The binder covers a mixed surface on the divalent-cation tolerance protein CutA from Pseudonocardiaceae: a helix with exposed acidic side chains, a neighbouring loop and strand bearing hydrophobic residues, and a patch of strands presenting arginine, histidine and tryptophan. All structures and outcomes here are computed predictions, not measurements.

Target sequence: MDYVVVTFTTDSKQLATTMAAEVASEECTCCTHIEGPIRRVHRWHGRQHASEQWRVEIEATADGADALVDHLTSHHQGEVHDLLVSDNIGHLAAGAAEPR

Starting minibinder, 81 residues: SRVVKVKVTVLDNIPLILEIIEEDDGLVVRVDFVLDGREYTVTIRYDEYGRSVVIDRNKDLSARYLSRIIPEVTRVVAEQQ

Predicted structure:
């Protein structure tokens, strides 16, 4: 069984907490983590910007990731920024088994 | 004033056709491609800070493939001046 990490950022702690709580109840979700505040400094089209954001990391089964992303993009479209899905090499399987 | 630009990039031997539309406070990129004989369209909006938001996509596109498309599109769009 493969696991992935779904990662995105959002503009407030309240939004991060709400979205994390919604997905934490899903059977495909192993763990959710919120990091923040994060100062984002970024150069974009010749300008440097700084903003504050919160990052949500969701460890989920690969099979469940499609539904998870669909939920986030359907219900929170404008608040889900820089969405990524990464393979979680070395991640423990559900139930704390060694990485596969 | 809007400017429509068309760019092509390749991800895993699949051509991605990017239609880049400038808006007042950001960019909208419509990405068209064919994967496994099916046509897909993904629409990504970038704000003034370069943060991406997926605003439309085919529901049957896997989250993993979507996740690979986003960084490649962002790379191409970041090079636009």
């Amino acid at each position: 069984m493969d696991y992935v990490v779904v990662t995105f950022t959002t503009d407030s702690k309240q939004l991060a907490t709400t979205m994390a709580a919604e997905v934490a109840s899903e059977e495909c979700t192993c763990c959710t983590h919120i990091e923040g505040p994060i100062r984002r400094v970024h150069r974009w089209h010749g300008r440097q910007h700084a903003s504050e954001q919160w990052r949500v990391e969701i460890e989920a089964t690969a099979d469940g990731a499609d539904a998870l992303v669909d939920h986030l993009t359907s219900h929170h479209q404008g608040e889900v920024h820089d969405l990524l899905v990464s393979d979680n090499i070395g991640h423990l399987a559900a139930g704390a088994a060694e990485p596969r | 004033s809007r400017v429509v630009k068309v760019k092509v990039t390749v991800l895993d031997n699949i051509p991605l056709i990017l239609e880049i539309i400038e808006e007042d406070d950001g960019l909208v990129v419509r990405v068209d491609f064919v994967l496994d004989g099916r046509e897909y369209t993904v629409t990504i909006r970038y704000d003034e800070y370069g943060r991406s938001v997926v605003i439309d996509r085919n529901k049957d596109l896997s989250a993993r493939y979507l996740s690979r498309i986003i960084p490649e599109v962002t790379r191409v769009v970041a090079e636009q001046q």

In the starting design, which is the first lead, the binder's fifth strand pairs with the backbone of target D82 through S52. The binder's helix sets A63 against target A65, D66 and V69, and S67 against target L84 and V85.

## Mutant 1

I55→L + R57→Y is predicted to stabilize the complex. On the fifth strand, Y57 trades arginine's salt bridge with target D70 for a hydrogen bond to that residue's backbone and packing against target V69 and T73. L55 meets target Q77 just as isoleucine does, so the ring's coverage of the target helix is the likelier source of the gain. Both mutations enter the current lead.

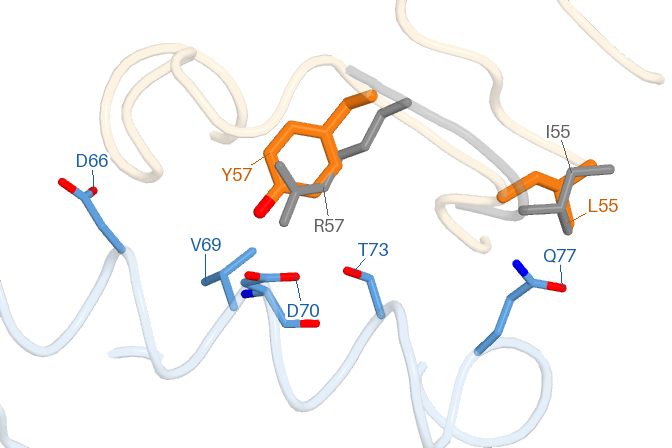
R57→Y and I55→L near target V69, D70, T73 and Q77, with old side chains gray, new ones orange and target residues blue. Throughout, dashed lines are the polar contacts of just the one model drawn; the discussion ignores those that don't recur across predictions.

## Mutant 2

E48→S + S67→K is expected to hurt badly. K67 reaches target D87 for a salt bridge but gives up serine's contact with target L84 and its hydrogen bond to the V85 backbone. Loop residue S48 makes a backbone hydrogen bond to target H49. Serine's close fit may be worth more than the added charge pair.

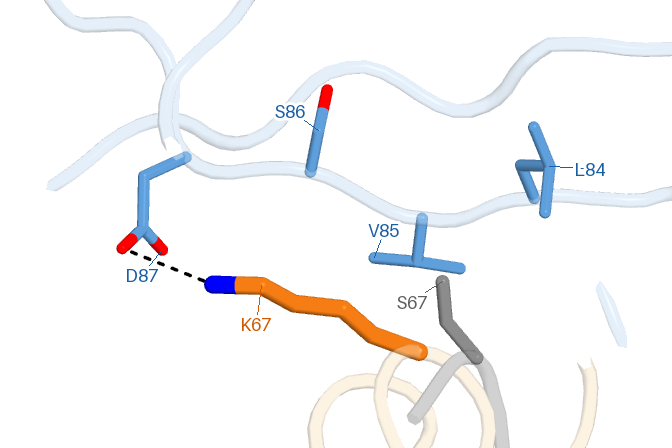
S67→K beside target L84, V85, S86 and D87.

## Mutant 3

S52→Y + A63→P + E72→Q underperforms severely in silico. Y52 keeps the backbone pairing with target D82 and reaches L83, but loses serine's side-chain hydrogen bond to D82. P63 shifts its packing from target A65 toward D66 and V85, while Q72 has no stable partner. Either interface mutation could be responsible.

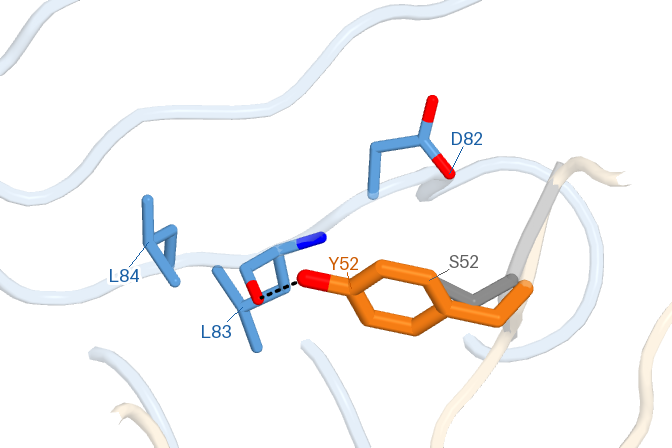
S52→Y with target D82, L83 and L84.

## Mutant 4

G50→W + V54→Y is predicted to be strongly deleterious. The two strand residues add contacts, W50 with target R40 and W44, and Y54 with target Q77 and L83. However, binder Y46 and V77 both come away from target W44, suggesting that the extra bulk displaces existing packing.

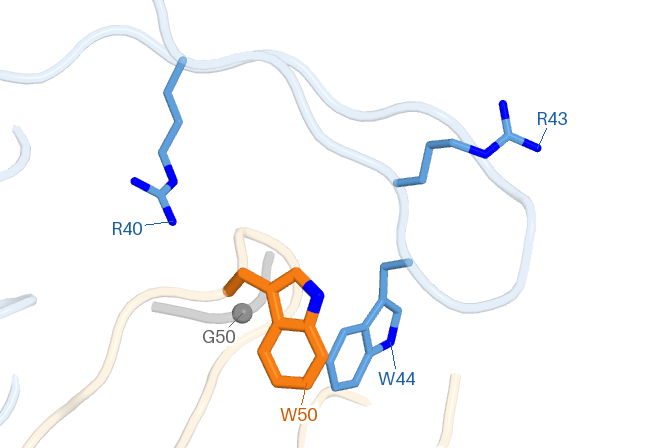
G50→W near target R40, R43 and W44.

## Mutant 5

L55→I + A63→P + R75→E is expected to reduce affinity sharply. I55 preserves the contacts with target Q77, and position 75 stays outside the interface. Proline again exchanges target A65 for packing on D66 and V85. Its rigid ring and missing backbone NH make it the main suspect, though it is not tested alone.

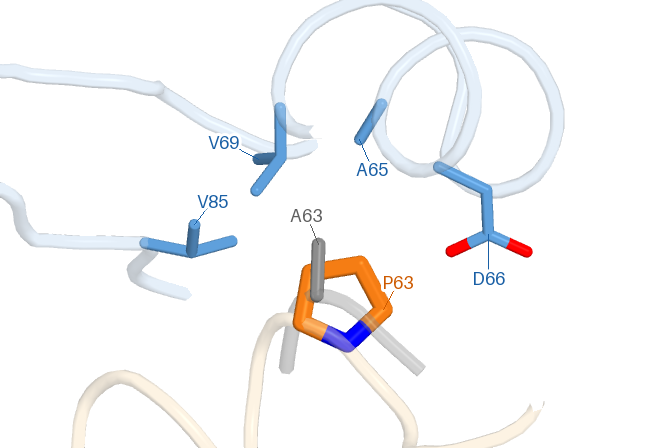
A63→P among target A65, D66, V69 and V85.

## Mutant 6

L27→H + Y57→I + E79→D is predicted to destabilize the complex greatly. I57 loses all of tyrosine's contacts with the target helix, and binder K59 loses its salt bridge to target D70. Position 27 still only grazes target H45, and 79 remains unengaged. The short, branched isoleucine probably cannot span the gap that tyrosine fills.

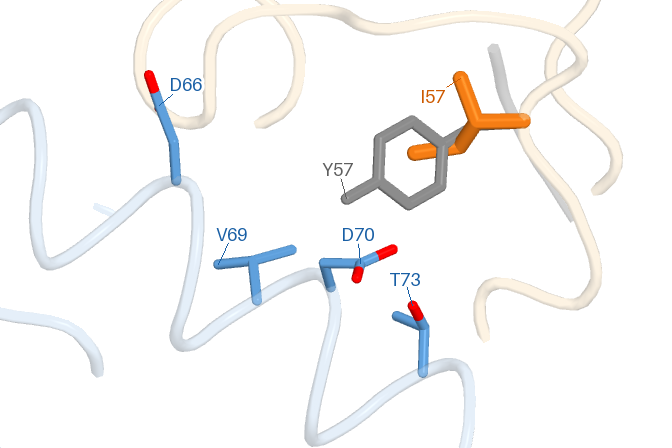
Y57→I opposite target D66, V69, D70 and T73.

## Mutant 7

A63→Y + E79→Y underperforms the current lead in silico. Y63 reaches target V4 and V85 but leaves V69, while Y79 finds no lasting contact. Binder Y57 also loses target V69, and binder S67 loses target L84, so the large ring seems to fit at its neighbours' expense.

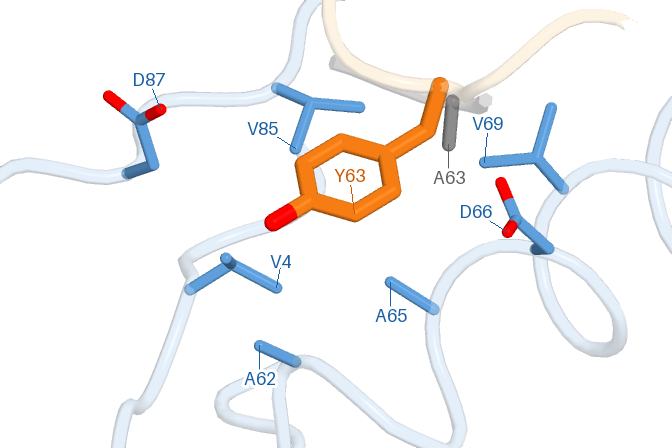
A63→Y amid target V4, A65, D66, V69 and V85.

## Mutant 8

A large drop in affinity is expected for A63→L + E72→M. Leucine adds packing against target D66 and V85, yet binder S67 again separates from target L84. M72 does not engage the target. Even a medium-sized hydrophobic residue at 63 may keep the binder's helix from seating properly.

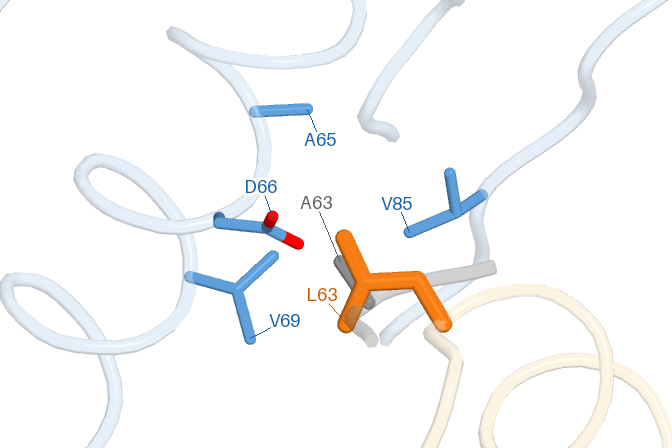
A63→L against target A65, D66, V69 and V85.

## Mutant 9

D47→E + A63→L + L66→G is predicted to be highly deleterious. The mutant cannot be placed reliably on the target, so its contacts are unknown. In the current lead, D47 only brushes target W44, and L66 target V69 and L83. Glycine could weaken the binder's helix, compounding the bulk at 63.

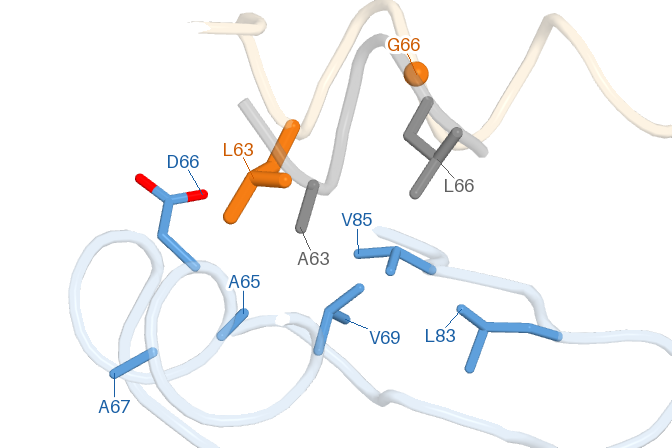
A63→L and L66→G laid onto the current lead's pose, near target A65, D66, V69, L83 and V85.

## Mutant 10

R51→T + R64→W is expected to hurt. Strand residue T51 hydrogen-bonds to target R40, and helix residue W64 spreads over target V4, V85 to D87 and the C-terminal tail. The cost is the salt bridges from R51 to target D11 and from R64 to target D2 and D87. Broader packing apparently does not repay the lost charge pairing.

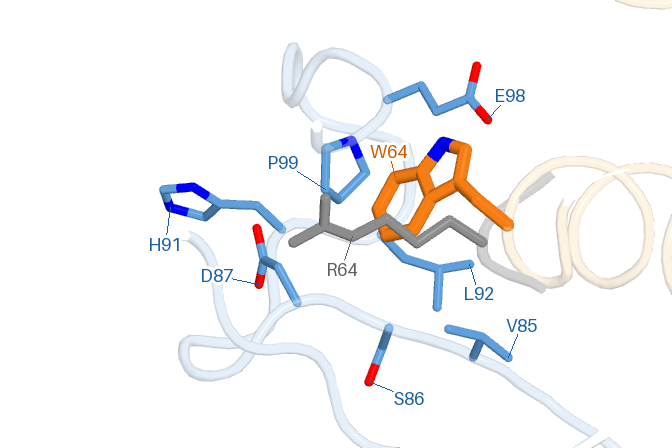
R64→W with target V85, S86, D87, E98 and P99.

## Mutant 11

V53→L + S62→D is predicted to destabilize the complex. L53 keeps target H81 but moves from Q77 to G78. In the loop before the binder's helix, D62 puts a negative charge beside target D66, which serine hardly contacts. Repulsion is a plausible cause, although the strand mutation may contribute.

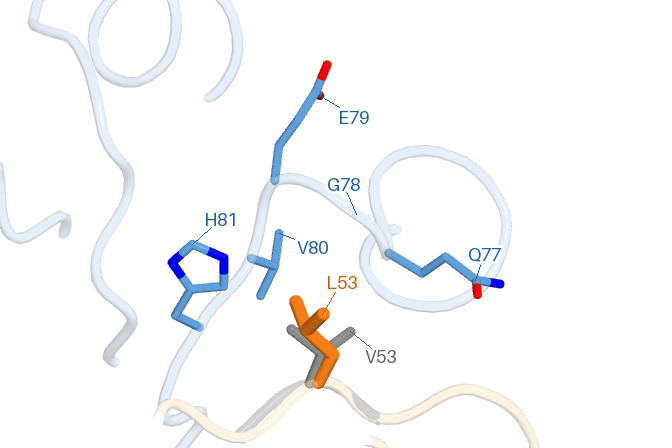
V53→L alongside target Q77, G78 and H81.

## Mutant 12

Y49→L + P71→E is expected to enhance affinity. Loop residue L49 still rests on target H49, while its backbone hydrogen bond moves from target R40 to H42. E71 meets target L84, which proline does not, and binder I70 gains target L83. Removing a mid-helix proline may let the helix settle against the target, but the two effects cannot be separated. Both mutations join the current lead.

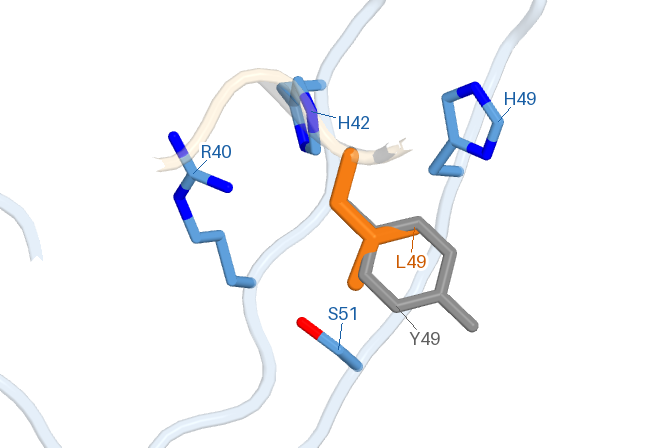
Y49→L near target R40, H42, H49 and S51.

## Mutant 13

In silico, S62→A + A63→I underperforms. A62 gives up a faint contact with target D66. I63 adds packing on target D66 and V85, while binder R64 loses target V4. This is again consistent with limited room at 63.

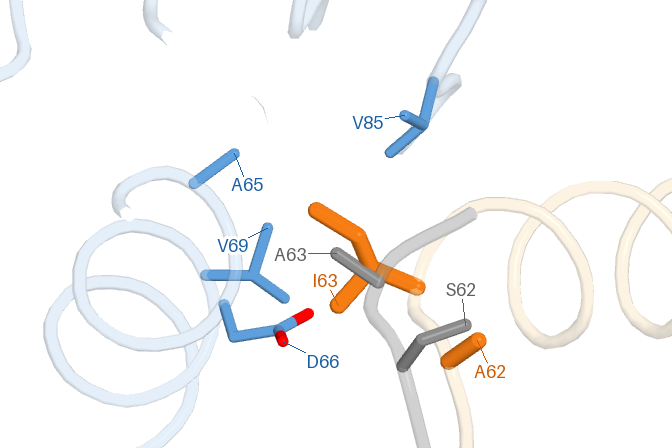
A63→I and S62→A beside target A65, D66, V69 and V85.

## Mutant 14

L66→Y + S67→I + V77→D is expected to hurt severely. No trustworthy arrangement of the complex emerges, so only the old contacts offer clues. These helix mutations remove the S67 hydroxyl that bonds to the backbone of target V85, put a charge where V77 lies against target W44, and enlarge the marginally engaged L66.

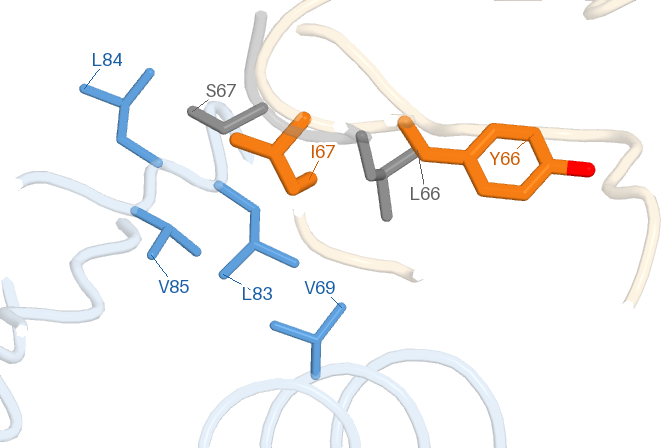
S67→I and L66→Y with target V69, L83, L84 and V85.

## Mutant 15

The complex is predicted to be far less stable with L49→E + S52→H + A63→H. Each adds a hydrogen bond: E49 to target S51, H52 to the backbone of target L83, and H63 to that of target A62. Meanwhile, packing is lost between binder 63 and target V69, binder R64 and target V4, and binder I70 and target L83. The polar gains may not offset a poorer hydrophobic fit.

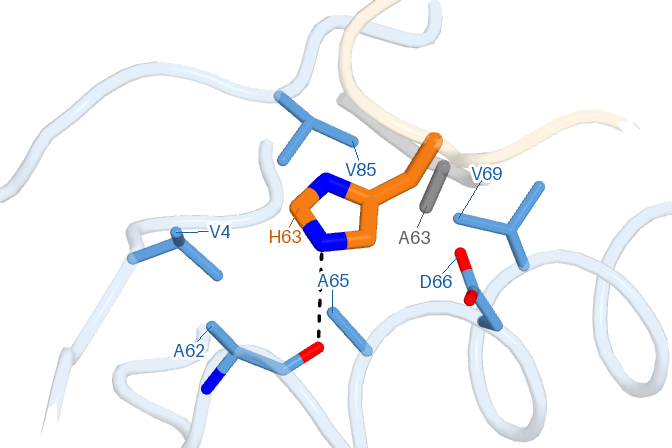
A63→H among target A62, A65, D66, V69 and V85.

## Mutant 16

V10→T + S62→R + R68→K is predicted to be beneficial. Where serine only skims target D66, R62 lies against it and forms salt bridges with both D63 and D66. Positions 10 and 68 have no stable target contact before or after, so charge pairing is the likeliest explanation, though contacts around binder L49 also rearrange. All three mutations are kept.

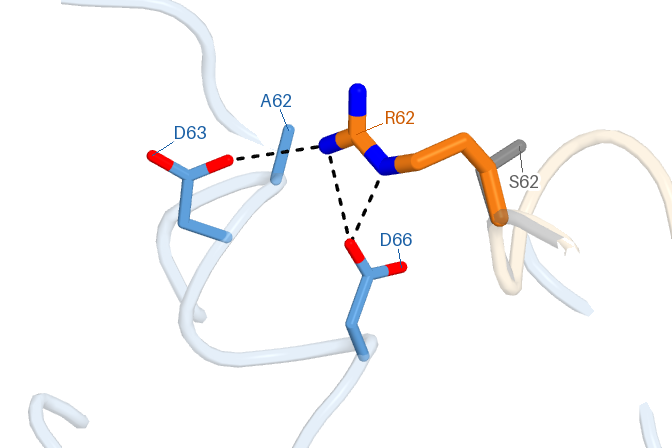
S62→R facing target A62, D63 and D66.

## The design and its interface

Mutant 16 is the best design overall and far outperforms the start in silico. It carries V10→T + Y49→L + I55→L + R57→Y + S62→R + R68→K + P71→E.

Final sequence: SRVVKVKVTTLDNIPLILEIIEEDDGLVVRVDFVLDGREYTVTIRYDELGRSVVLDYNKDLRARYLSKIIEEVTRVVAEQQ

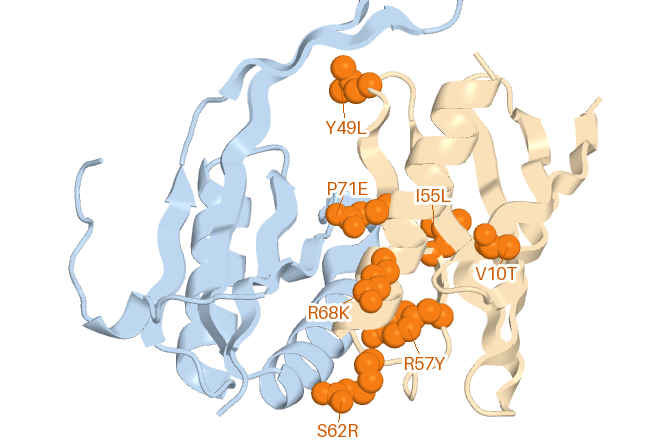
The final complex, with the target pale blue, the binder pale orange and side chains that differ from the start as orange spheres.

Every mutant combines mutations, so preferences at single positions are inferences. The predictions favor positive binder side chains opposite the target's acids: R51 at D11, K59 at D70, R62 at D63 and D66, and R64 at D2 and D87. Binder position 57 is the exception, where tyrosine across target V69 and T73 fares better than arginine or isoleucine. Leucines at binder 49 and 55, and glutamate in place of the helix proline at 71, also accompany predicted gains.

Where the chains lie close, the predictions favor small binder residues: G50 by target R40, S52 paired with target D82, A63 against target A65 and V69, and S67 bonded to the backbone of target V85. Every mutant that enlarges one of these underperforms in silico, often despite new contacts, and the evidence is strongest at 63. The predictions argue against bulk at those sites, a negative charge facing target D66, and trading the salt bridges of binder R51 and R64 for more packing.